Side-chain swaps in a nanobody against a Pseudomonas protein

The target was a phage tail assembly chaperone-like domain-containing protein from Pseudomonas.

Target sequence: MSEASNTESVVSKIATPTPESEWAAIRARRNQLLRATDYTQLPDYPVSDAQKVEVVAYRKALRAIPEQATEPSTLVWPVLPIFLK

Starting nanobody: QWQLVESGGGLVQAGGSLRLSCTASGFTLRDFNVGWYRQTAGNEREWVAAITSDGIAHYADSVKGRFTISRDNAKNTVYLQMNSLKPEDTAVYYCAAIRLTDDSDEDARLYWGQGTPVTVSS

Modelled complex:
């Protein structure tokens, strides 16, 4: 009676992304999102006081990402203010 | 020494075109976001256009479709192409460059040019 041979002996563990590589990708995306909104930080850019608060909060949340989450899977991306869409 | 210098202003008839240049010396514009502004005597400075360090352009409604901002990092220069000029576009034009860090908006470097006058005659 042949037992099912252990054919998966040739199936090795496939390398998974490390947390370091996942954080590098997250930081790159965070930087891209920051740079996409940098123009709002120019002097006299026409925003209301409420819009300014909203953009500053969004950018602050983006900057906090690399220092706040212990795991990439727990990350919640801040939402782009509607007036910038 | 750090300088940001505008050039290309002058006198032009309505309907004409001018190209303004904003050139940095003493630092590299590549990492900066650059804005163009204009001001008439006795009035507040008005934002006109901006280009991000990544080359994405934004415009005030009053100039959309007539003005184009662009950058040439090899020449350390940002341009404002102004077409279909109107007498209302008469002003001193300034560029400003701001660099923000990935870590803080409050550590920004901000430079202003001296201005280049533009007169659009009717």
């Amino acid at each position: 009676m042949s037992e099912a041979s252990n054919t998966e002996s040739v199936v090795s563990k496939i390398a998974t992304p490390t947390p370091e590589s996942e954080w590098a990708a997250i930081r790159a995306r965070r930087n891209q999102l920051l740079r996409a909104t940098d123009y709002t930080q120019l002097p006299d850019y026409p925003v209301s006081d409420a819009q300014k608060v909203e953009v500053v909060a969004y950018r602050k949340a983006l900057r906090a990402i690399p220092e706040q989450a212990t795991e990439p899977s727990t990350l919640v991306w801040p939402v782009l203010p509607i007036f910038l869409k | 020494q750090w300088q940001l210098v505008e050039s290309g202003g002058g006198l032009v008839q309505a309907g004409g075109s001018l190209r303004l240049s904003c050139t940095a010396s003493g630092f590299t514009l590549r990492d900066f976001n650059v804005g163009w502004y204009r001001q008439t005597a006795g009035n507040e400075r008005e934002w006109v256009a901006a280009i991000t360090s990544d080359g994405i352009a934004h415009y005030a409604d009053s100039v959309k479709g007539r003005f184009t901002i662009s950058r040439d990092n090899a020449k350390n220069t940002v341009y404002l192409q102004m077409n279909s000029l109107k007498p209302e576009d008469t002003a001193v034009y300034y560029c400003a460059a701001i660099r923000l860090t990935d870590d803080s908006d409050e550590d920004a470097r901000l430079y202003w040019g001296q201005g280049t006058p533009v007169t659009v005659s009717s």

All structures and binding effects described here came from computation rather than measurement.

Trial 1 paired D102->T with S104->D in the nanobody's CDR3. D102 had hydrogen-bonded to target N31, formed a salt bridge with target R35 and bonded through its backbone to target R63, which S104 only grazed. For binding to the target, the pair was predicted to be neutral. T102 lost those bonds but lay against target N31 and L34, perhaps in compensation. The starting design remained the incumbent.

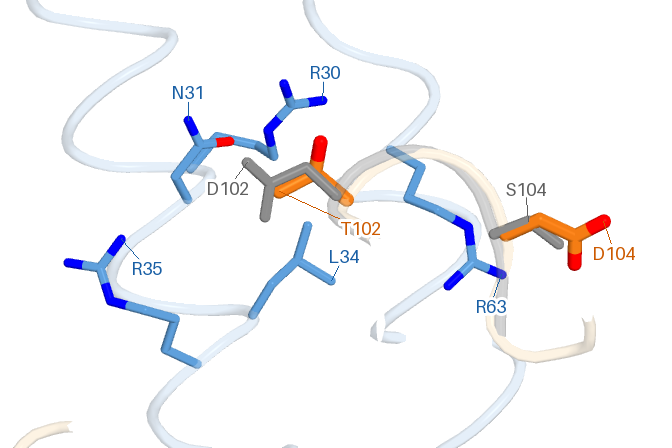
D102->T and S104->D near target N31, L34, R35 and R63, with old side chains gray, new ones orange and target residues blue. Throughout, dashed lines are the polar contacts of just the one model drawn; the discussion ignores those that don't recur across predictions.

Trial 2 made G35->W in CDR1, where the glycine had just brushed target L42. The variant was predicted to keep about the incumbent's affinity. The tryptophan met target L42 and P43 and hydrogen-bonded to target D44, but binder Y37 lost its hold on P43, so gains and losses probably cancelled.

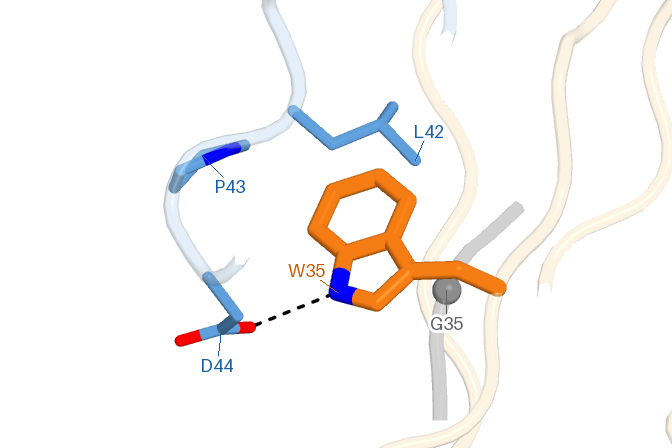
G35->W with target L42, P43 and D44.

Trial 3 tried G35->Y at the same spot beside target L42. Under this swap, predicted binding was far worse. No reliable complex emerged, and since tryptophan had been tolerated, size alone could not explain it.

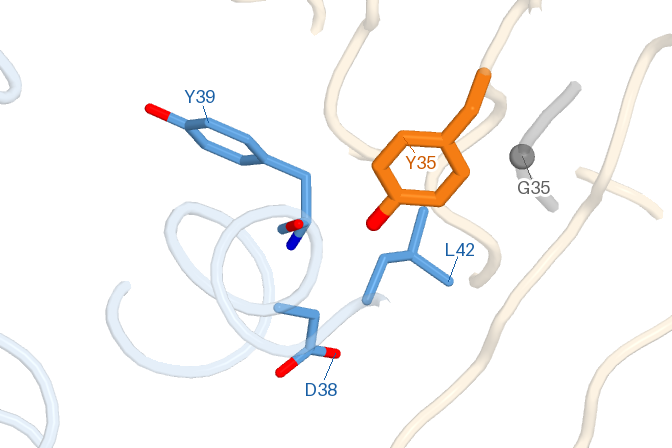
G35->Y with target D38, Y39 and L42.

Trial 4 made A96->N in CDR3, at the fringe of target L42. For binding, the swap was computed to be neutral. The asparagine only skimmed target L42 and P43, apparently too lightly to matter.

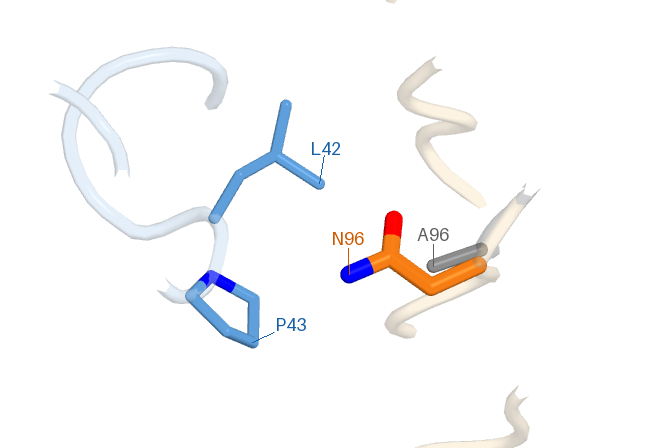
A96->N with target L42 and P43.

Trial 5 returned to the binder glycine bordering target L42 with G35->R. The variant was predicted to lose a great deal of affinity and could not be placed with confidence. Burying a charge beside a leucine may have been too costly.

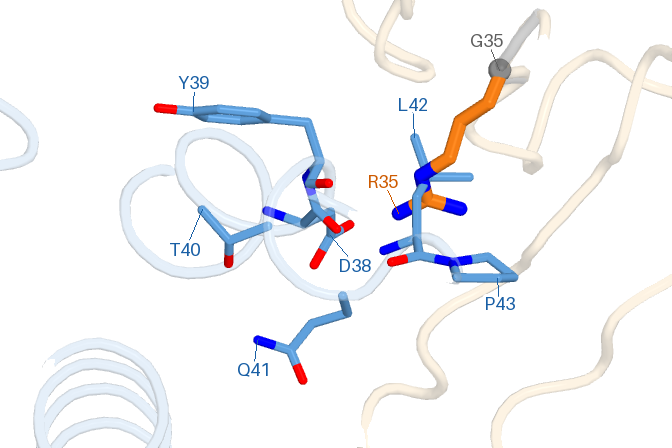
G35->R laid onto the incumbent's pose, with target D38 through P43.

Trial 6 combined G35->F, next to target L42, with D102->A, at the aspartate bonded to target N31, R35 and R63. Under these swaps, modelled binding was worse. There was no trustworthy structure to inspect, and neither swap could be blamed individually.

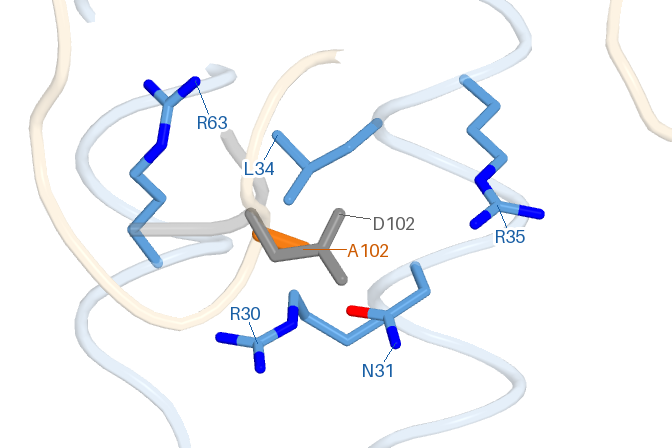
D102->A with target N31, R35 and R63.

Trial 7 made A50->Y in CDR2, where the alanine had lightly touched target Y39 and L42. For binding, this was predicted to be detrimental. The binding geometry was uncertain, though the site may have lacked room for a ring.

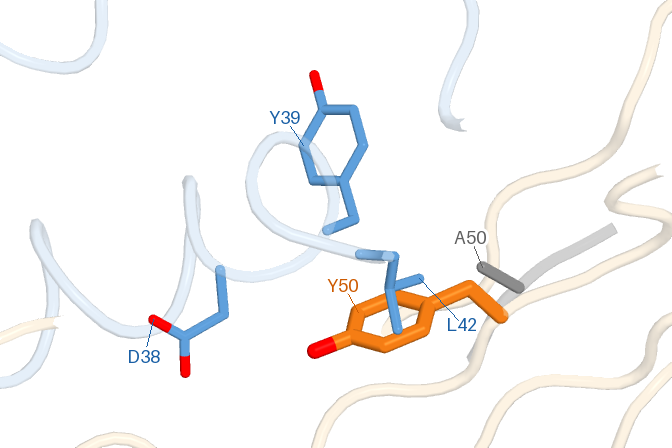
A50->Y with target D38, Y39 and L42.

Trial 8 made D103->P in CDR3, where the backbone had hydrogen-bonded to target R63. The variant was expected to lose affinity. It gave no dependable pose; proline restricts the backbone and may have distorted the loop.

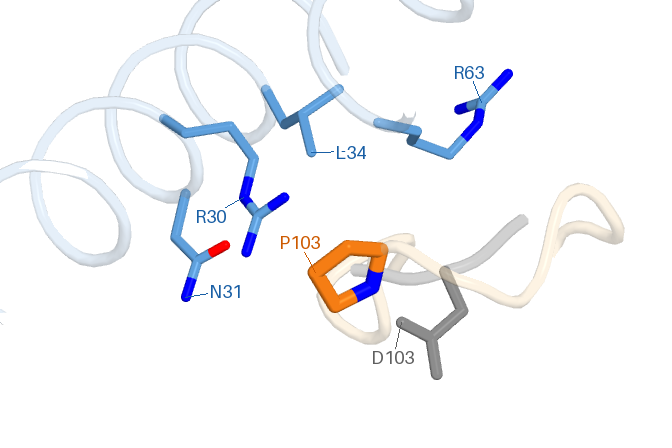
D103->P with target R30, N31, L34 and R63.

Trial 9 made H58->D in CDR2, replacing a histidine that rested on target Y39. Under this swap, predicted binding was essentially unaffected. The aspartate kept that contact and hydrogen-bonded to target Y45, a gain perhaps offset by the cost of stripping water from a carboxylate.

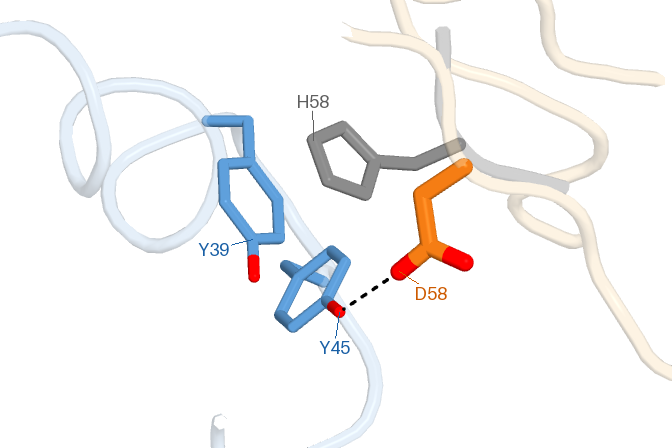
H58->D with target Y39 and Y45.

Trial 10 combined N33->A in CDR1 with I98->L in CDR3. N33 had touched and hydrogen-bonded to target D38, while I98 had leaned on target L42. For binding, the pair was predicted to be strongly beneficial, and the variant became the incumbent. A33 gave up the hydrogen bond and only grazed target D38, Y39 and L42, whereas L98 reached target Q41 as well as L42. Removing a polar group from a largely nonpolar patch or improving the fit at 98 could have helped, but neither swap was tested alone.

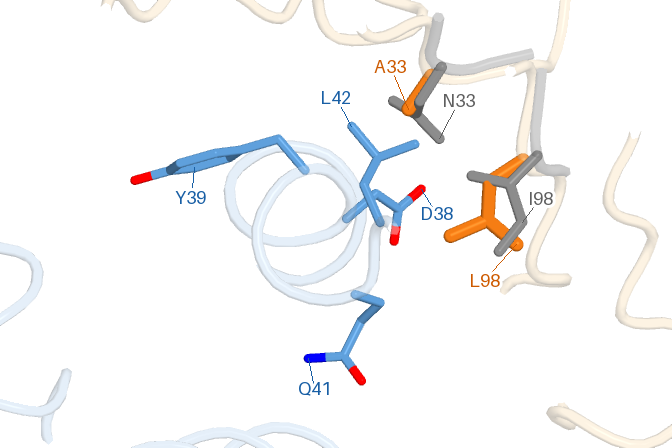
N33->A and I98->L with target D38, Y39, Q41 and L42.

Trial 11 made H58->F in the new incumbent, at the histidine lying against target Y39. The variant was predicted to lose affinity. Phenylalanine lay against Y39 too, so the contacts did not explain the loss.

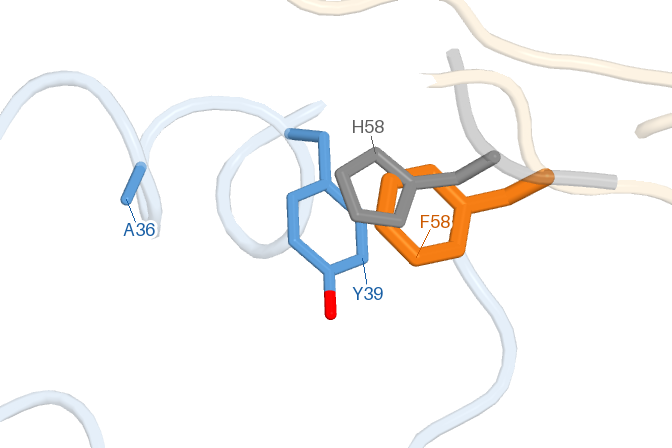
H58->F with target A36 and Y39.

Trial 12 made D102->E, lengthening the binder aspartate that touched and hydrogen-bonded to target N31 and paired with target R35. Under this swap, computed binding was better, and E102 was carried forward. The glutamate kept the N31 bond and gained a backbone hydrogen bond to target R63, although the salt bridge went. Its extra methylene may have let the loop sit more comfortably while still reaching N31.

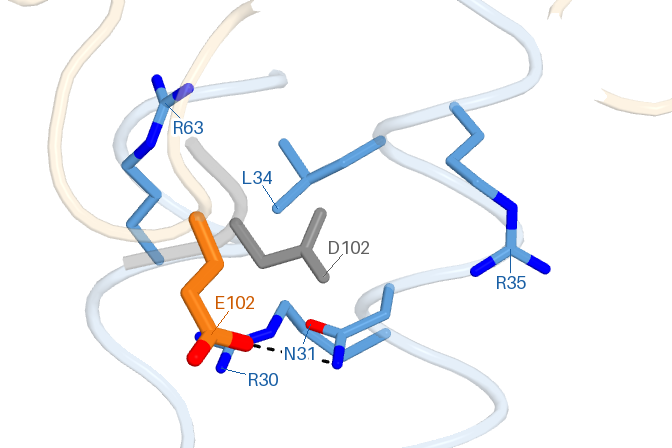
D102->E with target N31, R35 and R63.

Trial 13 made L98->H, at the binder leucine nestled against target Q41 and L42. For binding, this was predicted to be severely detrimental. Histidine touched the same residues, which suggested that a flat, polar ring was a poor substitute for an aliphatic side chain there.

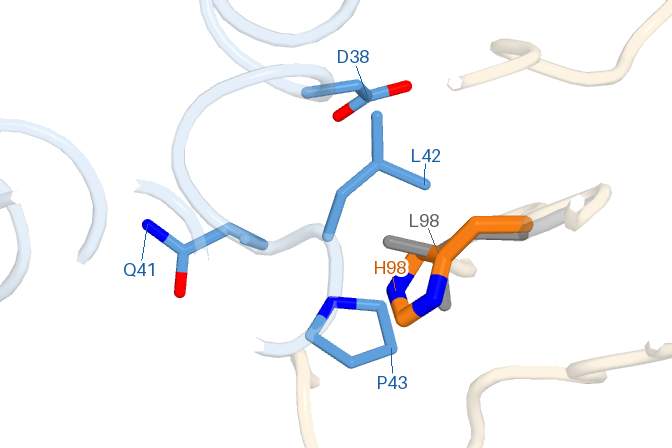
L98->H with target D38, Q41, L42 and P43.

Trial 14 tried H58->L, again at the binder's contact with target Y39. The variant was expected to lose affinity. Leucine reached both Y39 and Y45 of the target, but neighbouring contacts shifted and binder D54 lost its packing and salt bridge with target R35, which may have outweighed the gains.

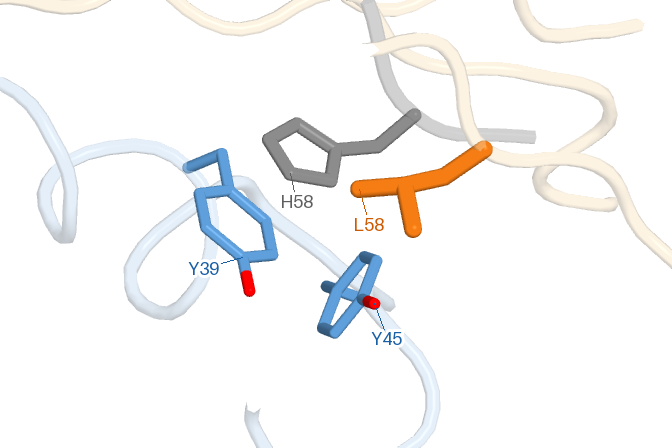
H58->L with target Y39 and Y45.

Trial 15 joined G35->K, beside target L42, with D105->L in CDR3, where the aspartate had formed salt bridges with target R59 and R63. Under these swaps, predicted binding was far worse, and no convincing complex formed. Burying a lysine and removing the arginines' partner were both plausible causes, which this trial could not separate.

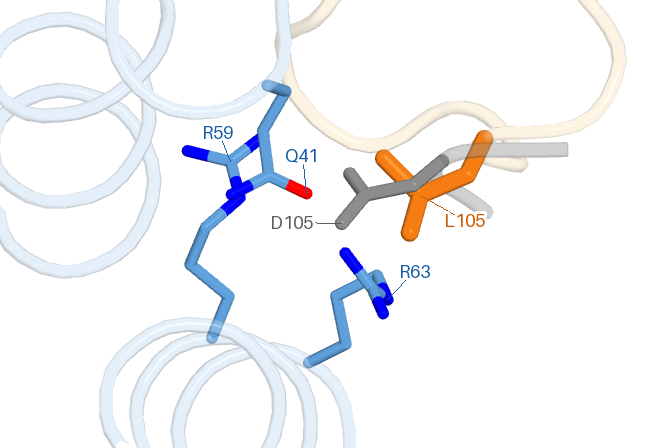
D105->L with target Q41, R59 and R63.

Trial 16 made A33->V, at the binder alanine that scarcely reached target D38, Y39 and L42. For binding, the swap was predicted to be beneficial, and V33 joined L98 and E102 in the incumbent. Valine packed against all three residues, probably filling space that alanine had left without bringing back a polar group.

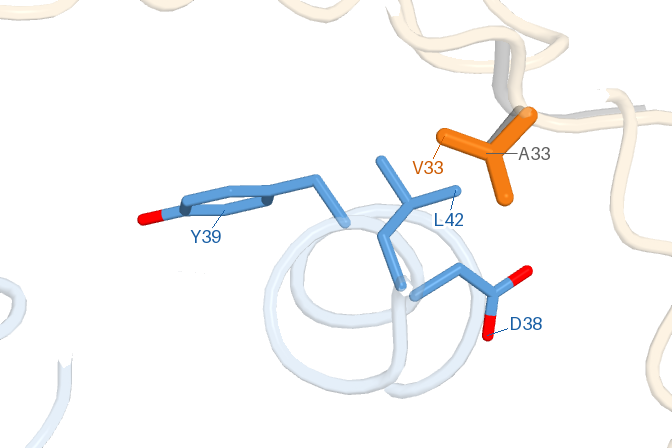
A33->V with target D38, Y39 and L42.

Trial 17 made D103->N, at a binder residue by then only in glancing contact with target R63. The variant was predicted to keep roughly the incumbent's affinity and was not adopted. Asparagine was just as peripheral, suggesting that the charge there mattered little.

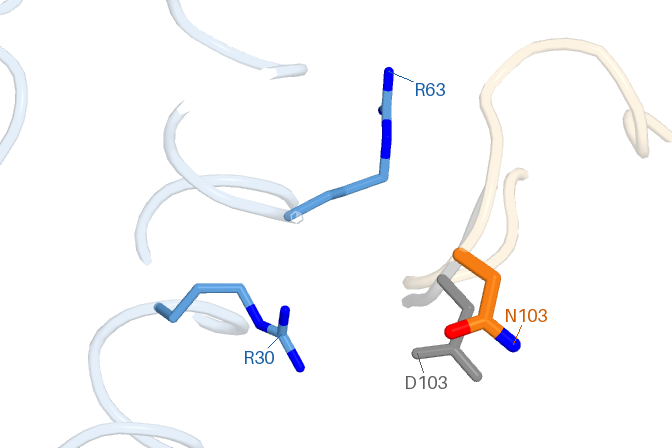
D103->N with target R30 and R63.

Trial 18 made G35->M, at the binder glycine skirting target L42. Under this swap, modelled binding was far worse. Methionine pressed on L42, but binder V33 lost its packing there, and binder L98 and D54 lost theirs with target Q41 and R35 respectively. It seemed to displace better contacts, and a new hydrogen bond from binder H58 to target Y39 did not make up for them.

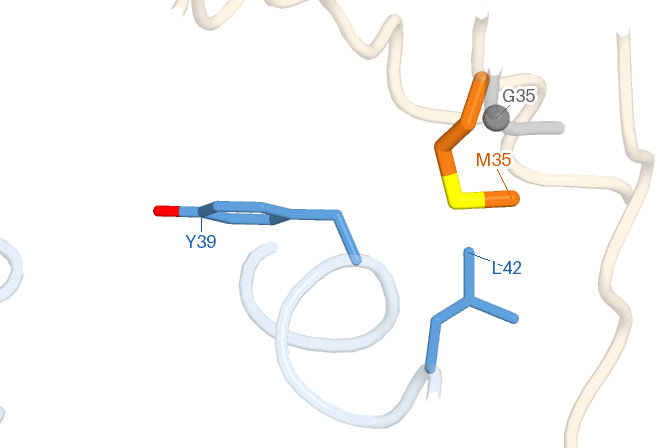
G35->M with target Y39 and L42.

Trial 19 made H58->V, at the binder histidine resting on target Y39. For binding, this was predicted to be neutral, and the incumbent stood. Valine preserved the Y39 contact while binder I56 picked up target A36, apparently an even exchange.

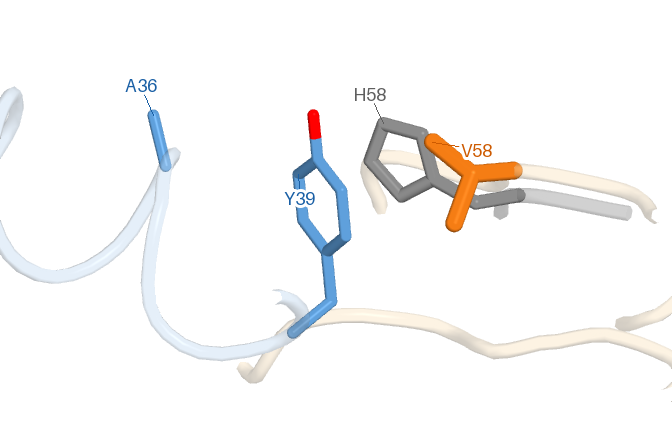
H58->V with target A36 and Y39.

The best design overall carried N33->V, I98->L and D102->E. It had a confidently modelled interface and was predicted to bind far better than the start.

Its sequence: QWQLVESGGGLVQAGGSLRLSCTASGFTLRDFVVGWYRQTAGNEREWVAAITSDGIAHYADSVKGRFTISRDNAKNTVYLQMNSLKPEDTAVYYCAALRLTEDSDEDARLYWGQGTPVTVSS

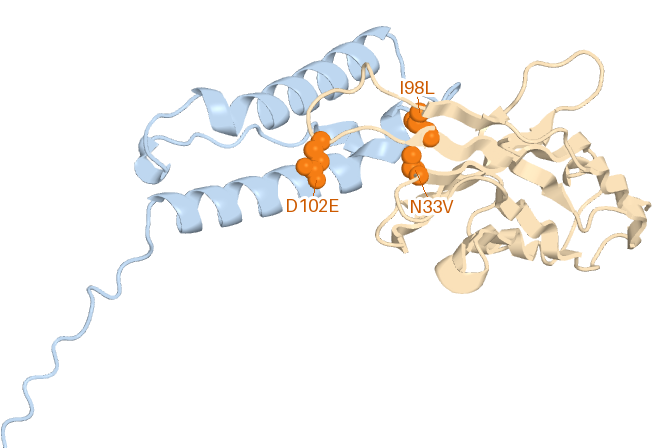
The whole final complex, with the target pale blue, the binder pale orange and side chains that differ from the start as orange spheres.

Taken together, the predictions favored well-fitted aliphatic side chains over the target's D38, Y39, Q41 and L42: valine at binder position 33 and leucine rather than histidine at 98, alongside the unchanged L100. Binder Y37, L110 and W112 gathered around target P43, with Y37 bonding to its backbone, while binder W47 covered target Y45 and P46 and binder R45 paired with target D44. Those supporting residues were never varied, so their value was inferred from structure alone.

Along the target's helices, the favored design presented acidic side chains, with binder E102 bonding to target N31, binder D54 pairing with target R35, and binder D105 with target R59 and R63. At binder position 58, against target Y39, histidine, aspartate and valine served about equally, whereas phenylalanine and leucine fared worse. The predictions also favored keeping glycine at binder position 35, where only tryptophan among the replacements broke even, and avoiding tyrosine at 50 and proline at 103.